# A nanobody against a HIT domain-containing protein

The surface covered on this HIT domain-containing protein joins the two ends of its chain. The N-terminal region contributes a short strand and several lysines, while a helix near the C-terminus presents a mix of acidic and basic side chains.

Target sequence: MEYNKLKIKVFDNWDLFLHENQYPFLGRSYAWARREDARTALDMSRSERDELFEEVIPKWESAIKKLFSNDLSNICSLGNTTTHLHWHLIPRYNNPRSFFGIDFADPNPKGNYSPYPKKDLDESLLFDIRDRINELLS

Starting nanobody (VHH) sequence: QVQLQESGGGLVQPGGSLRLSCAASGTDISDYSVGWYRQAPGKERELVASISSRGRIIYAESVEGRFTISRDNVKNTLYLQMNSLKPEDTAMYYCRDFVYDSWGQGTQVTVSS

Predicted structure:
């Protein structure tokens, strides 16, 4: 999968991407810092921090709520494998959601999102999710 | 960078038709959600129609049934067929790439007797 094809929207400081591993967290996304030398959350400029928490995340969360009625969002910056500054945006669900005939069931809604079973999804489904989120951000 | 150029605007009588074109360069426009917006004097820019990369289409209520959005992948061009035009359709029309927020310069549509 070409990761550029899962780009949802470009912001001033962040690129918002749909995560290719949508199962089981429908709408799972990440925000990728556009500044080339960005590394950790403590590394953020005021502009990056303000845009992320005042525009990018709130708009993304509003779109996910409207599309999929998530119950909570986990928002985290980890960086152990990929060191460039990015934020995981993980919708959490108390009960399953059906989308395109697939039941997305959060395996541990009252705990950590990991570990979880993985299922590869068709590109066409990923592109449809990306486009629906983008429409609500515009 | 996606670059967008609108054309096809003009003066038309009520009930008439126009076809707007938006020529894209710099990338394959069929990979993106794209759409048409319009801005009348003194009003905010509003969505007229959009088409996703997978072909999902959205129309503003005020134009549904009269306007048709389409895309020609060979020419890398977005179209807006406007039929049964009304004076309230008078506006500057813009095409927009929803991923990069690229806008064209606009093309004027004026519906007047």
């Amino acid at each position: 999968m070409e990761y550029n094809k899962l780009k949802i929207k470009v912001f001033d400081n962040w690129d918002l991407f749909l995560h290719e591993n949508q199962y089981p967290f429908l709408g799972r996304s990440y925000a990728w810092a556009r500044r080339e030398d960005a590394r950790t959350a403590l590394d953020m400029s005021r502009s990056e921090r303000d845009e992320l928490f005042e525009e990018v995340i709130p708009k993304w969360e509003s779109a996910i709520k409207k599309l999929f009625s998530n119950d909570l969002s986990n928002i985290c910056s980890l960086g152990n494998t990929t060191t460039h500054l990015h934020w995981h945006l993980i919708p959490r669900y108390n009960n399953p959601r059906s989308f395109f005939g697939i039941d997305f069931a959060d395996p541990n809604p009252k705990g950590n999102y990991s570990p979880y079973p993985k299922k590869d999804l068709d590109e066409s489904l990923l592109f449809d999710i990306r486009d629906r989120i983008n429409e609500l951000l515009s | 960078q996606v670059q967008l150029q609108e054309s096809g605007g003009g003066l038309v009588q009520p009930g008439g038709s126009l076809r707007l074109s938006c020529a894209a360069s710099g990338t394959d426009i069929s990979d993106y959600s794209v759409g048409w917006y319009r801005q009348a004097p003194g009003k905010e820019r509003e969505l007229v129609a959009s088409i996703s990369s997978r072909g999902r289409i959205i129309y503003a209520e005020s134009v549904e049934g009269r306007f048709t959005i389409s895309r020609d992948n060979v020419k890398n061009t977005l179209y807006l067929q406007m039929n049964s035009l009304k004076p309230e359709d008078t506006a500057m029309y813009y095409c927009r790439d929803f991923v990069y927020d690229s806008w064209g310069q606009g093309t004027q549509v004026t519906v007047s007797s």

The target's strand spans I8 to V10, and its helical face runs from S124 to E135, followed by a tail ending at S138. Numbering is sequential along each chain and follows no antibody scheme. All structures and binding effects described here are computed predictions, not laboratory measurements.

## 1. R56I

R56I, in the binder's CDR2, appears detrimental to predicted binding. Neither the starting design nor this variant can be placed reliably on the target, so contacts cannot explain the difference. The starting design is retained.

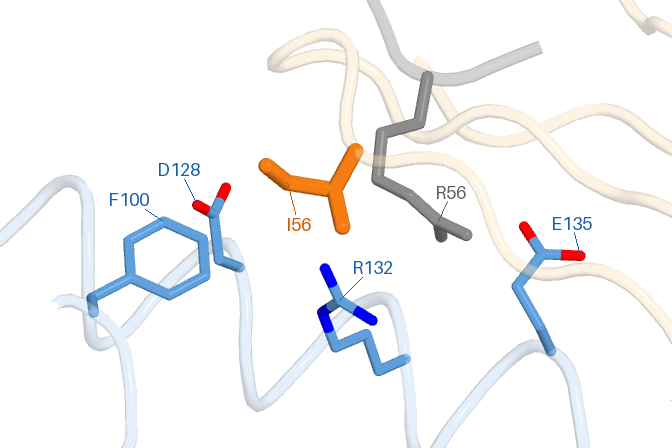
R56I with target F100, D128, R132 and E135, showing the old side chain in gray, the new one in orange and target residues in blue. The close-ups each come from a single predicted structure, whose polar contacts are dashed; the text follows the consensus of the predictions, so the two can differ.

## 2. F98K+V99T

Variant F98K+V99T, modelled against the target, shows a gain in affinity. With these CDR3 swaps, a defined pose emerges. The backbone of binder K98 hydrogen-bonds to target K9 and N134, and its side chain to the backbone of E135. Binder T99 rests against target K7 and forms a backbone-to-backbone hydrogen bond with V10.

CDR3 thus bridges strand and helix, which plausibly anchors the nanobody, though neither swap can be credited alone. Both are carried forward.

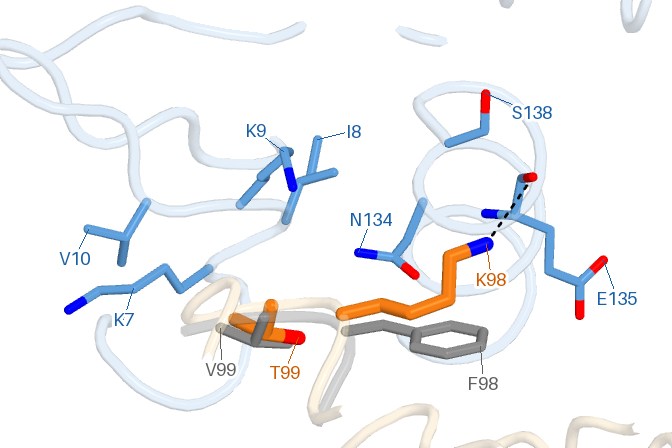
F98K+V99T with target K7 to V10, N134, E135 and S138.

## 3. R56Q+I58N

With R56Q+I58N in place, predicted binding falls. In the best design so far, CDR2 residue R56 forms a salt bridge with target E135, despite lying near the positive R132, and binder I58 packs against E135. The variant has no reliable pose, perhaps because two neutral amides replace both the charge and the nonpolar contact. It is discarded.

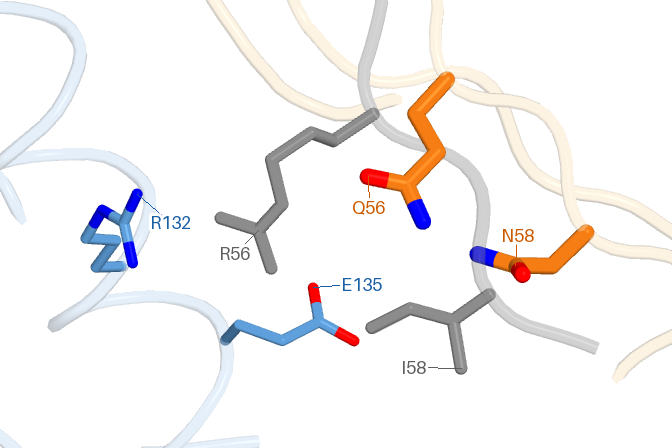
R56Q+I58N with target R132 and E135.

## 4. S52R

S52R is predicted to be detrimental to binding. This CDR2 serine sits against target D131, whereas the arginine variant's placement is uncertain. A positive charge might seem suited to an aspartate neighbor, but there may be too little room for so long a side chain. S52 stays.

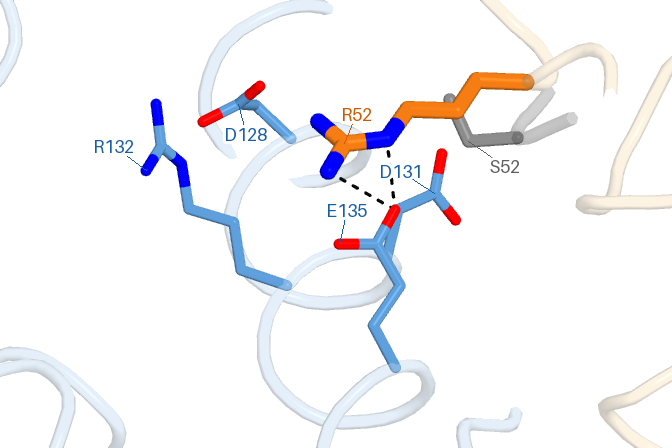
S52R with target D128, D131, R132 and E135.

## 5. K98Y+D101Y

Variant K98Y+D101Y shows a large loss in computed affinity. Beforehand, binder K98 links strand and helix, while D101, also in CDR3, only grazes target K9. Afterwards, no dependable pose remains. Losing the lysine's bond to the target E135 backbone seems the likelier cause, but the swaps are not separated. Neither is kept.

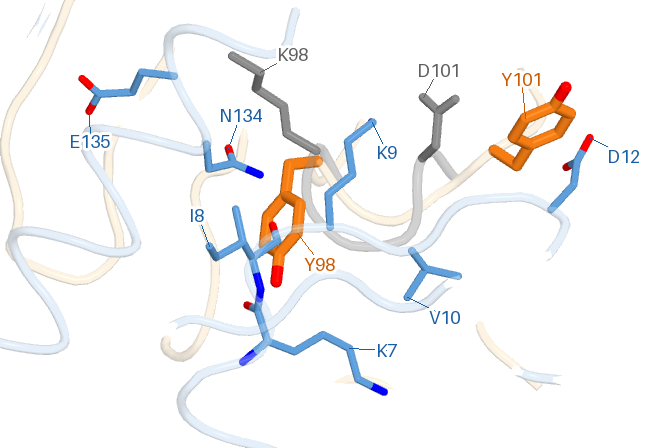
K98Y+D101Y laid onto the earlier design's pose, with target K7 to V10, D12, N134 and E135.

## 6. S52K

With S52K in place, predicted binding falls sharply. The serine's contact with target D131 gives way to an unresolved pose. Lysine and arginine each do harm as single swaps, suggesting that fit matters more here than complementary charge. The serine is retained.

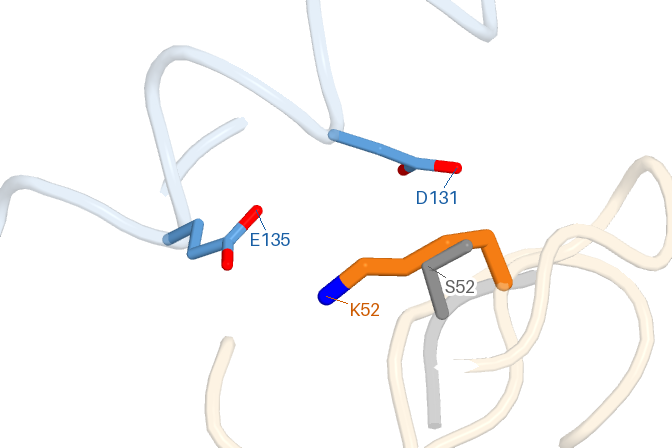
S52K with target D131 and E135.

## 7. S52R+R56G

S52R+R56G appears detrimental to modelled binding. The pair effectively relocates an arginine within CDR2, removing the serine beside target D131 and the salt-bridge partner of target E135. No clear pose results, so nothing indicates that the new arginine can stand in for the old. Both swaps are dropped.

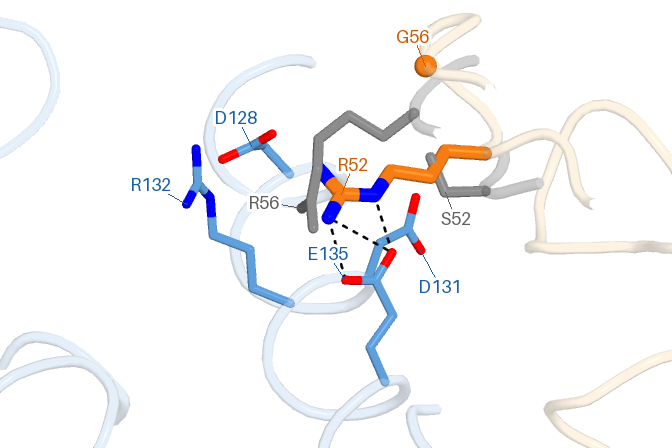
S52R+R56G with target D128, D131, R132 and E135.

## 8. T99D

Variant T99D, modelled against the target, suffers a large loss in affinity. Binder T99 lies along the target strand, contacting K7 and V10; with aspartate, the nanobody has no settled position. Despite the target's nearby lysines, a carboxylate may be costly to bury here, and aspartate favors strand geometry less than threonine does. T99 stays.

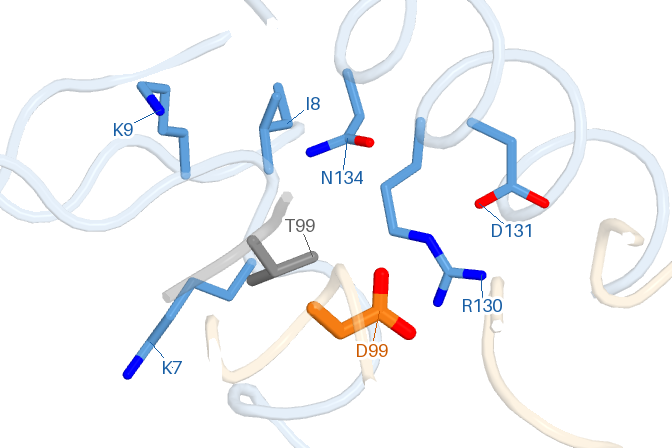
T99D with target K7, I8, K9, R130, D131 and N134.

## 9. I58Y+Y100E

With I58Y+Y100E in place, binding is expected to fall. Binder I58 and Y100 pack against target E135 and against K7 and V10, respectively, while the variant's contacts cannot be assigned. Added bulk in CDR2 or the missing aromatic ring in CDR3 could be responsible. The pair is set aside.

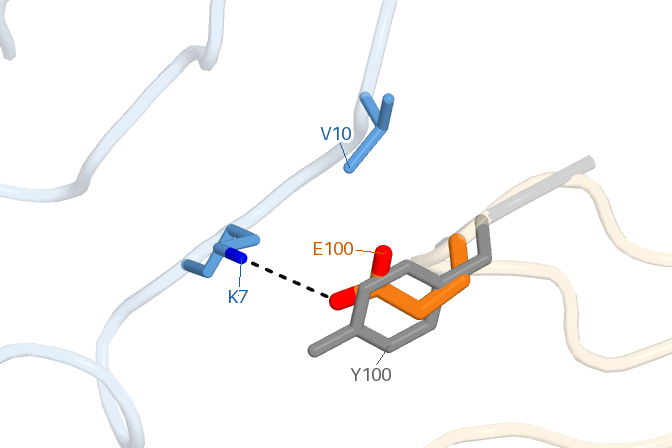
Y100E with target K7 and V10.

## 10. R56I+K98H

R56I+K98H appears strongly detrimental to predicted binding. Both original binder residues engage target E135, R56 at its carboxylate and K98 at its backbone. Isoleucine cannot form a salt bridge, and histidine is shorter than lysine and mostly neutral, which may explain why the pose becomes uncertain. The best design so far is unchanged.

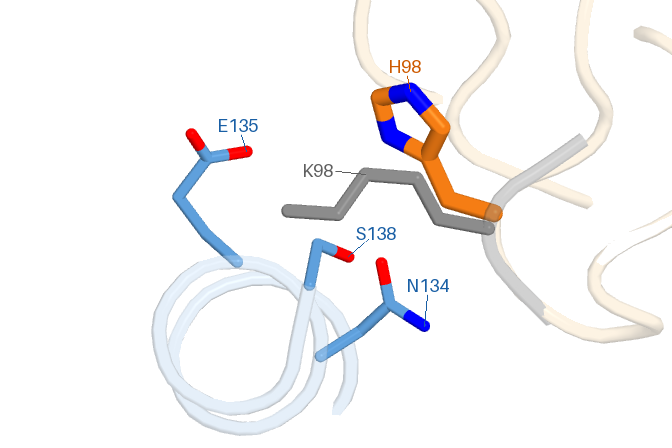
K98H with target N134, E135 and S138.

## 11. S52N+R54Y

Variant S52N+R54Y shows a large loss in predicted affinity. In CDR2, S52 contacts target D131 and R54 contacts target S124; the variant lacks a trustworthy pose. The outcome fits limited space at position 52, although replacing a flexible arginine with a rigid ring may also contribute. Neither swap is adopted.

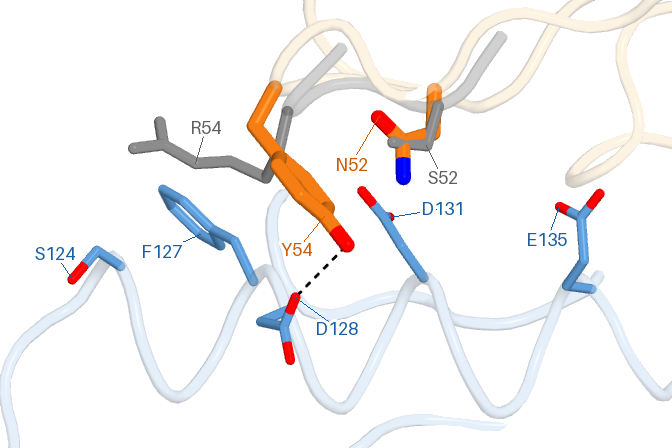
S52N+R54Y with target S124, F127, D128, D131 and E135.

## 12. S33V

With S33V in place, predicted binding rises sharply. The CDR1 serine only brushes target D131 and N134, whereas valine packs against both and against E135. Binder R96 also gains a hydrogen bond to the backbone of target S138.

Valine's methyl groups probably fill a gap against the helix, since even polar residues offer carbon atoms for packing. S33V joins F98K+V99T in the best design so far.

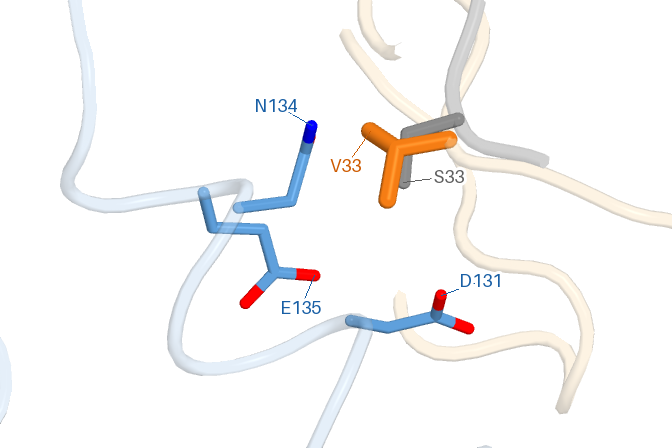
S33V with target D131, N134 and E135.

## 13. D28K+I29V

D28K+I29V appears beneficial to predicted binding. Neither CDR1 position touches the target consistently, before or after, although binder T99 gains packing against target I8. Direct contacts do not explain the improvement; altered loop shape or overall charge might. Both swaps are carried forward.

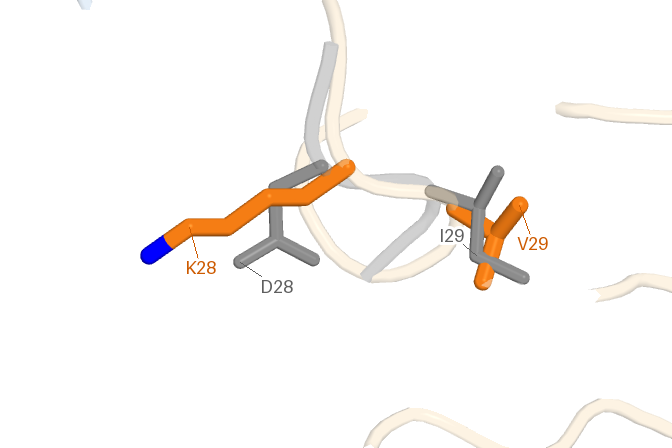
D28K+I29V, with no target residue near enough to be drawn.

## 14. S52V+Y100F

Variant S52V+Y100F shows a large loss in computed affinity. Binder V52 only skims target D131 and E135, where serine packs against D131. Binder F100, lacking the tyrosine hydroxyl, keeps target V10 but loses K7. Elsewhere, binder Y32 and V33 lose packing against target R130 and E135, respectively, and T99 loses a hydrogen bond to the target I8 backbone.

These scattered losses suggest that modest swaps can shift the whole interface, though their separate roles are unknown. Neither is kept.

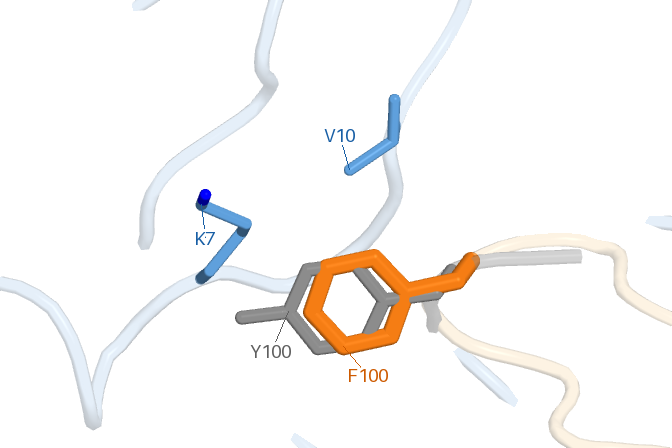
Y100F with target K7 and V10.

## 15. V33A+T99V

With V33A+T99V in place, predicted binding falls steeply. Binder A33 gives up valine's packing against the helix and scarcely reaches target N134. Binder V99 keeps the backbone bond with target V10 and packs against K7, I8 and K9, but has no hydroxyl to bond with the I8 backbone.

Binder D31 and Y32 also lose contacts with target R130, as does R54 with target D128. Hydrogen bonds gained from binder S52 to target D131 and from the K98 backbone to target K9 apparently do not compensate. Either swap could drive the loss, and both are rejected.

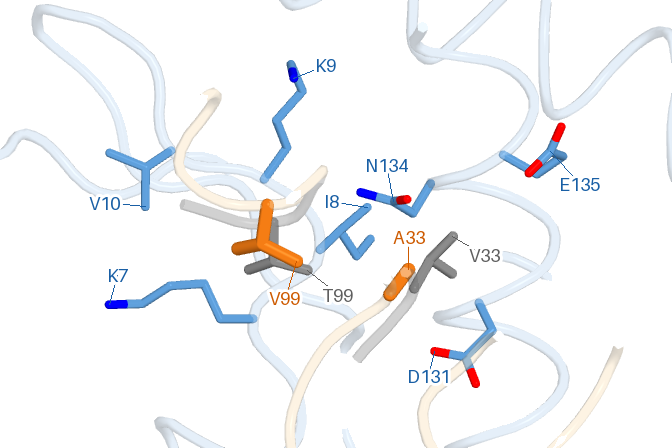
V33A+T99V with target K7 to V10, D131, N134 and E135.

## The resulting design and the target's preferences

The best design overall carries D28K+I29V+S33V+F98K+V99T. It has a confidently modelled interface and is predicted to bind far better than the start.

Final sequence: QVQLQESGGGLVQPGGSLRLSCAASGTKVSDYVVGWYRQAPGKERELVASISSRGRIIYAESVEGRFTISRDNVKNTLYLQMNSLKPEDTAMYYCRDKTYDSWGQGTQVTVSS

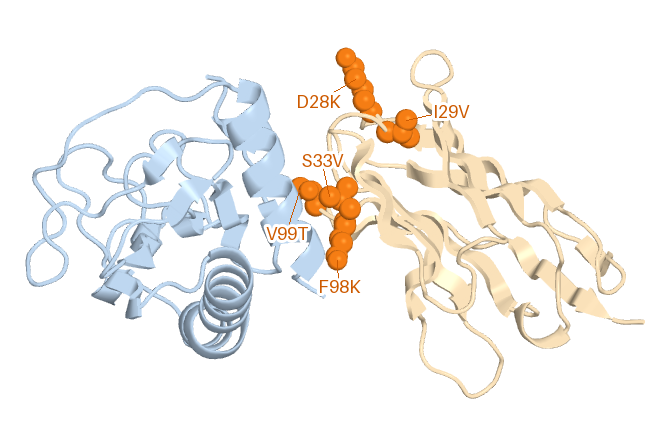
The whole final complex, with the target in pale blue, the binder in pale orange and side chains that differ from the start as orange spheres.

The predictions favor a binder that holds strand and helix together. In CDR3, they favor lysine at 98 to reach the backbone of target N134, E135 and L137, threonine at 99 to pack and hydrogen-bond along the strand, and tyrosine at 100 against target K7 and V10. Binder D101 adds a salt bridge with target K9.

Along the helix, they favor a compact hydrophobic valine at binder position 33, the one gain traced to a single swap, and a small serine at 52. Arginine at 56 pairs with target D128 and E135, supported by packing from binder R54 and I58 and by hydrogen bonds from S53 to target R130 and D131.

The predictions most clearly disfavor long basic side chains at 52 and aspartate at 99, despite opposite charges nearby on the target. Every variant that removes R56 also fares worse. Evidence against replacing K98 or Y100, or shrinking V33 to alanine, comes only from paired swaps.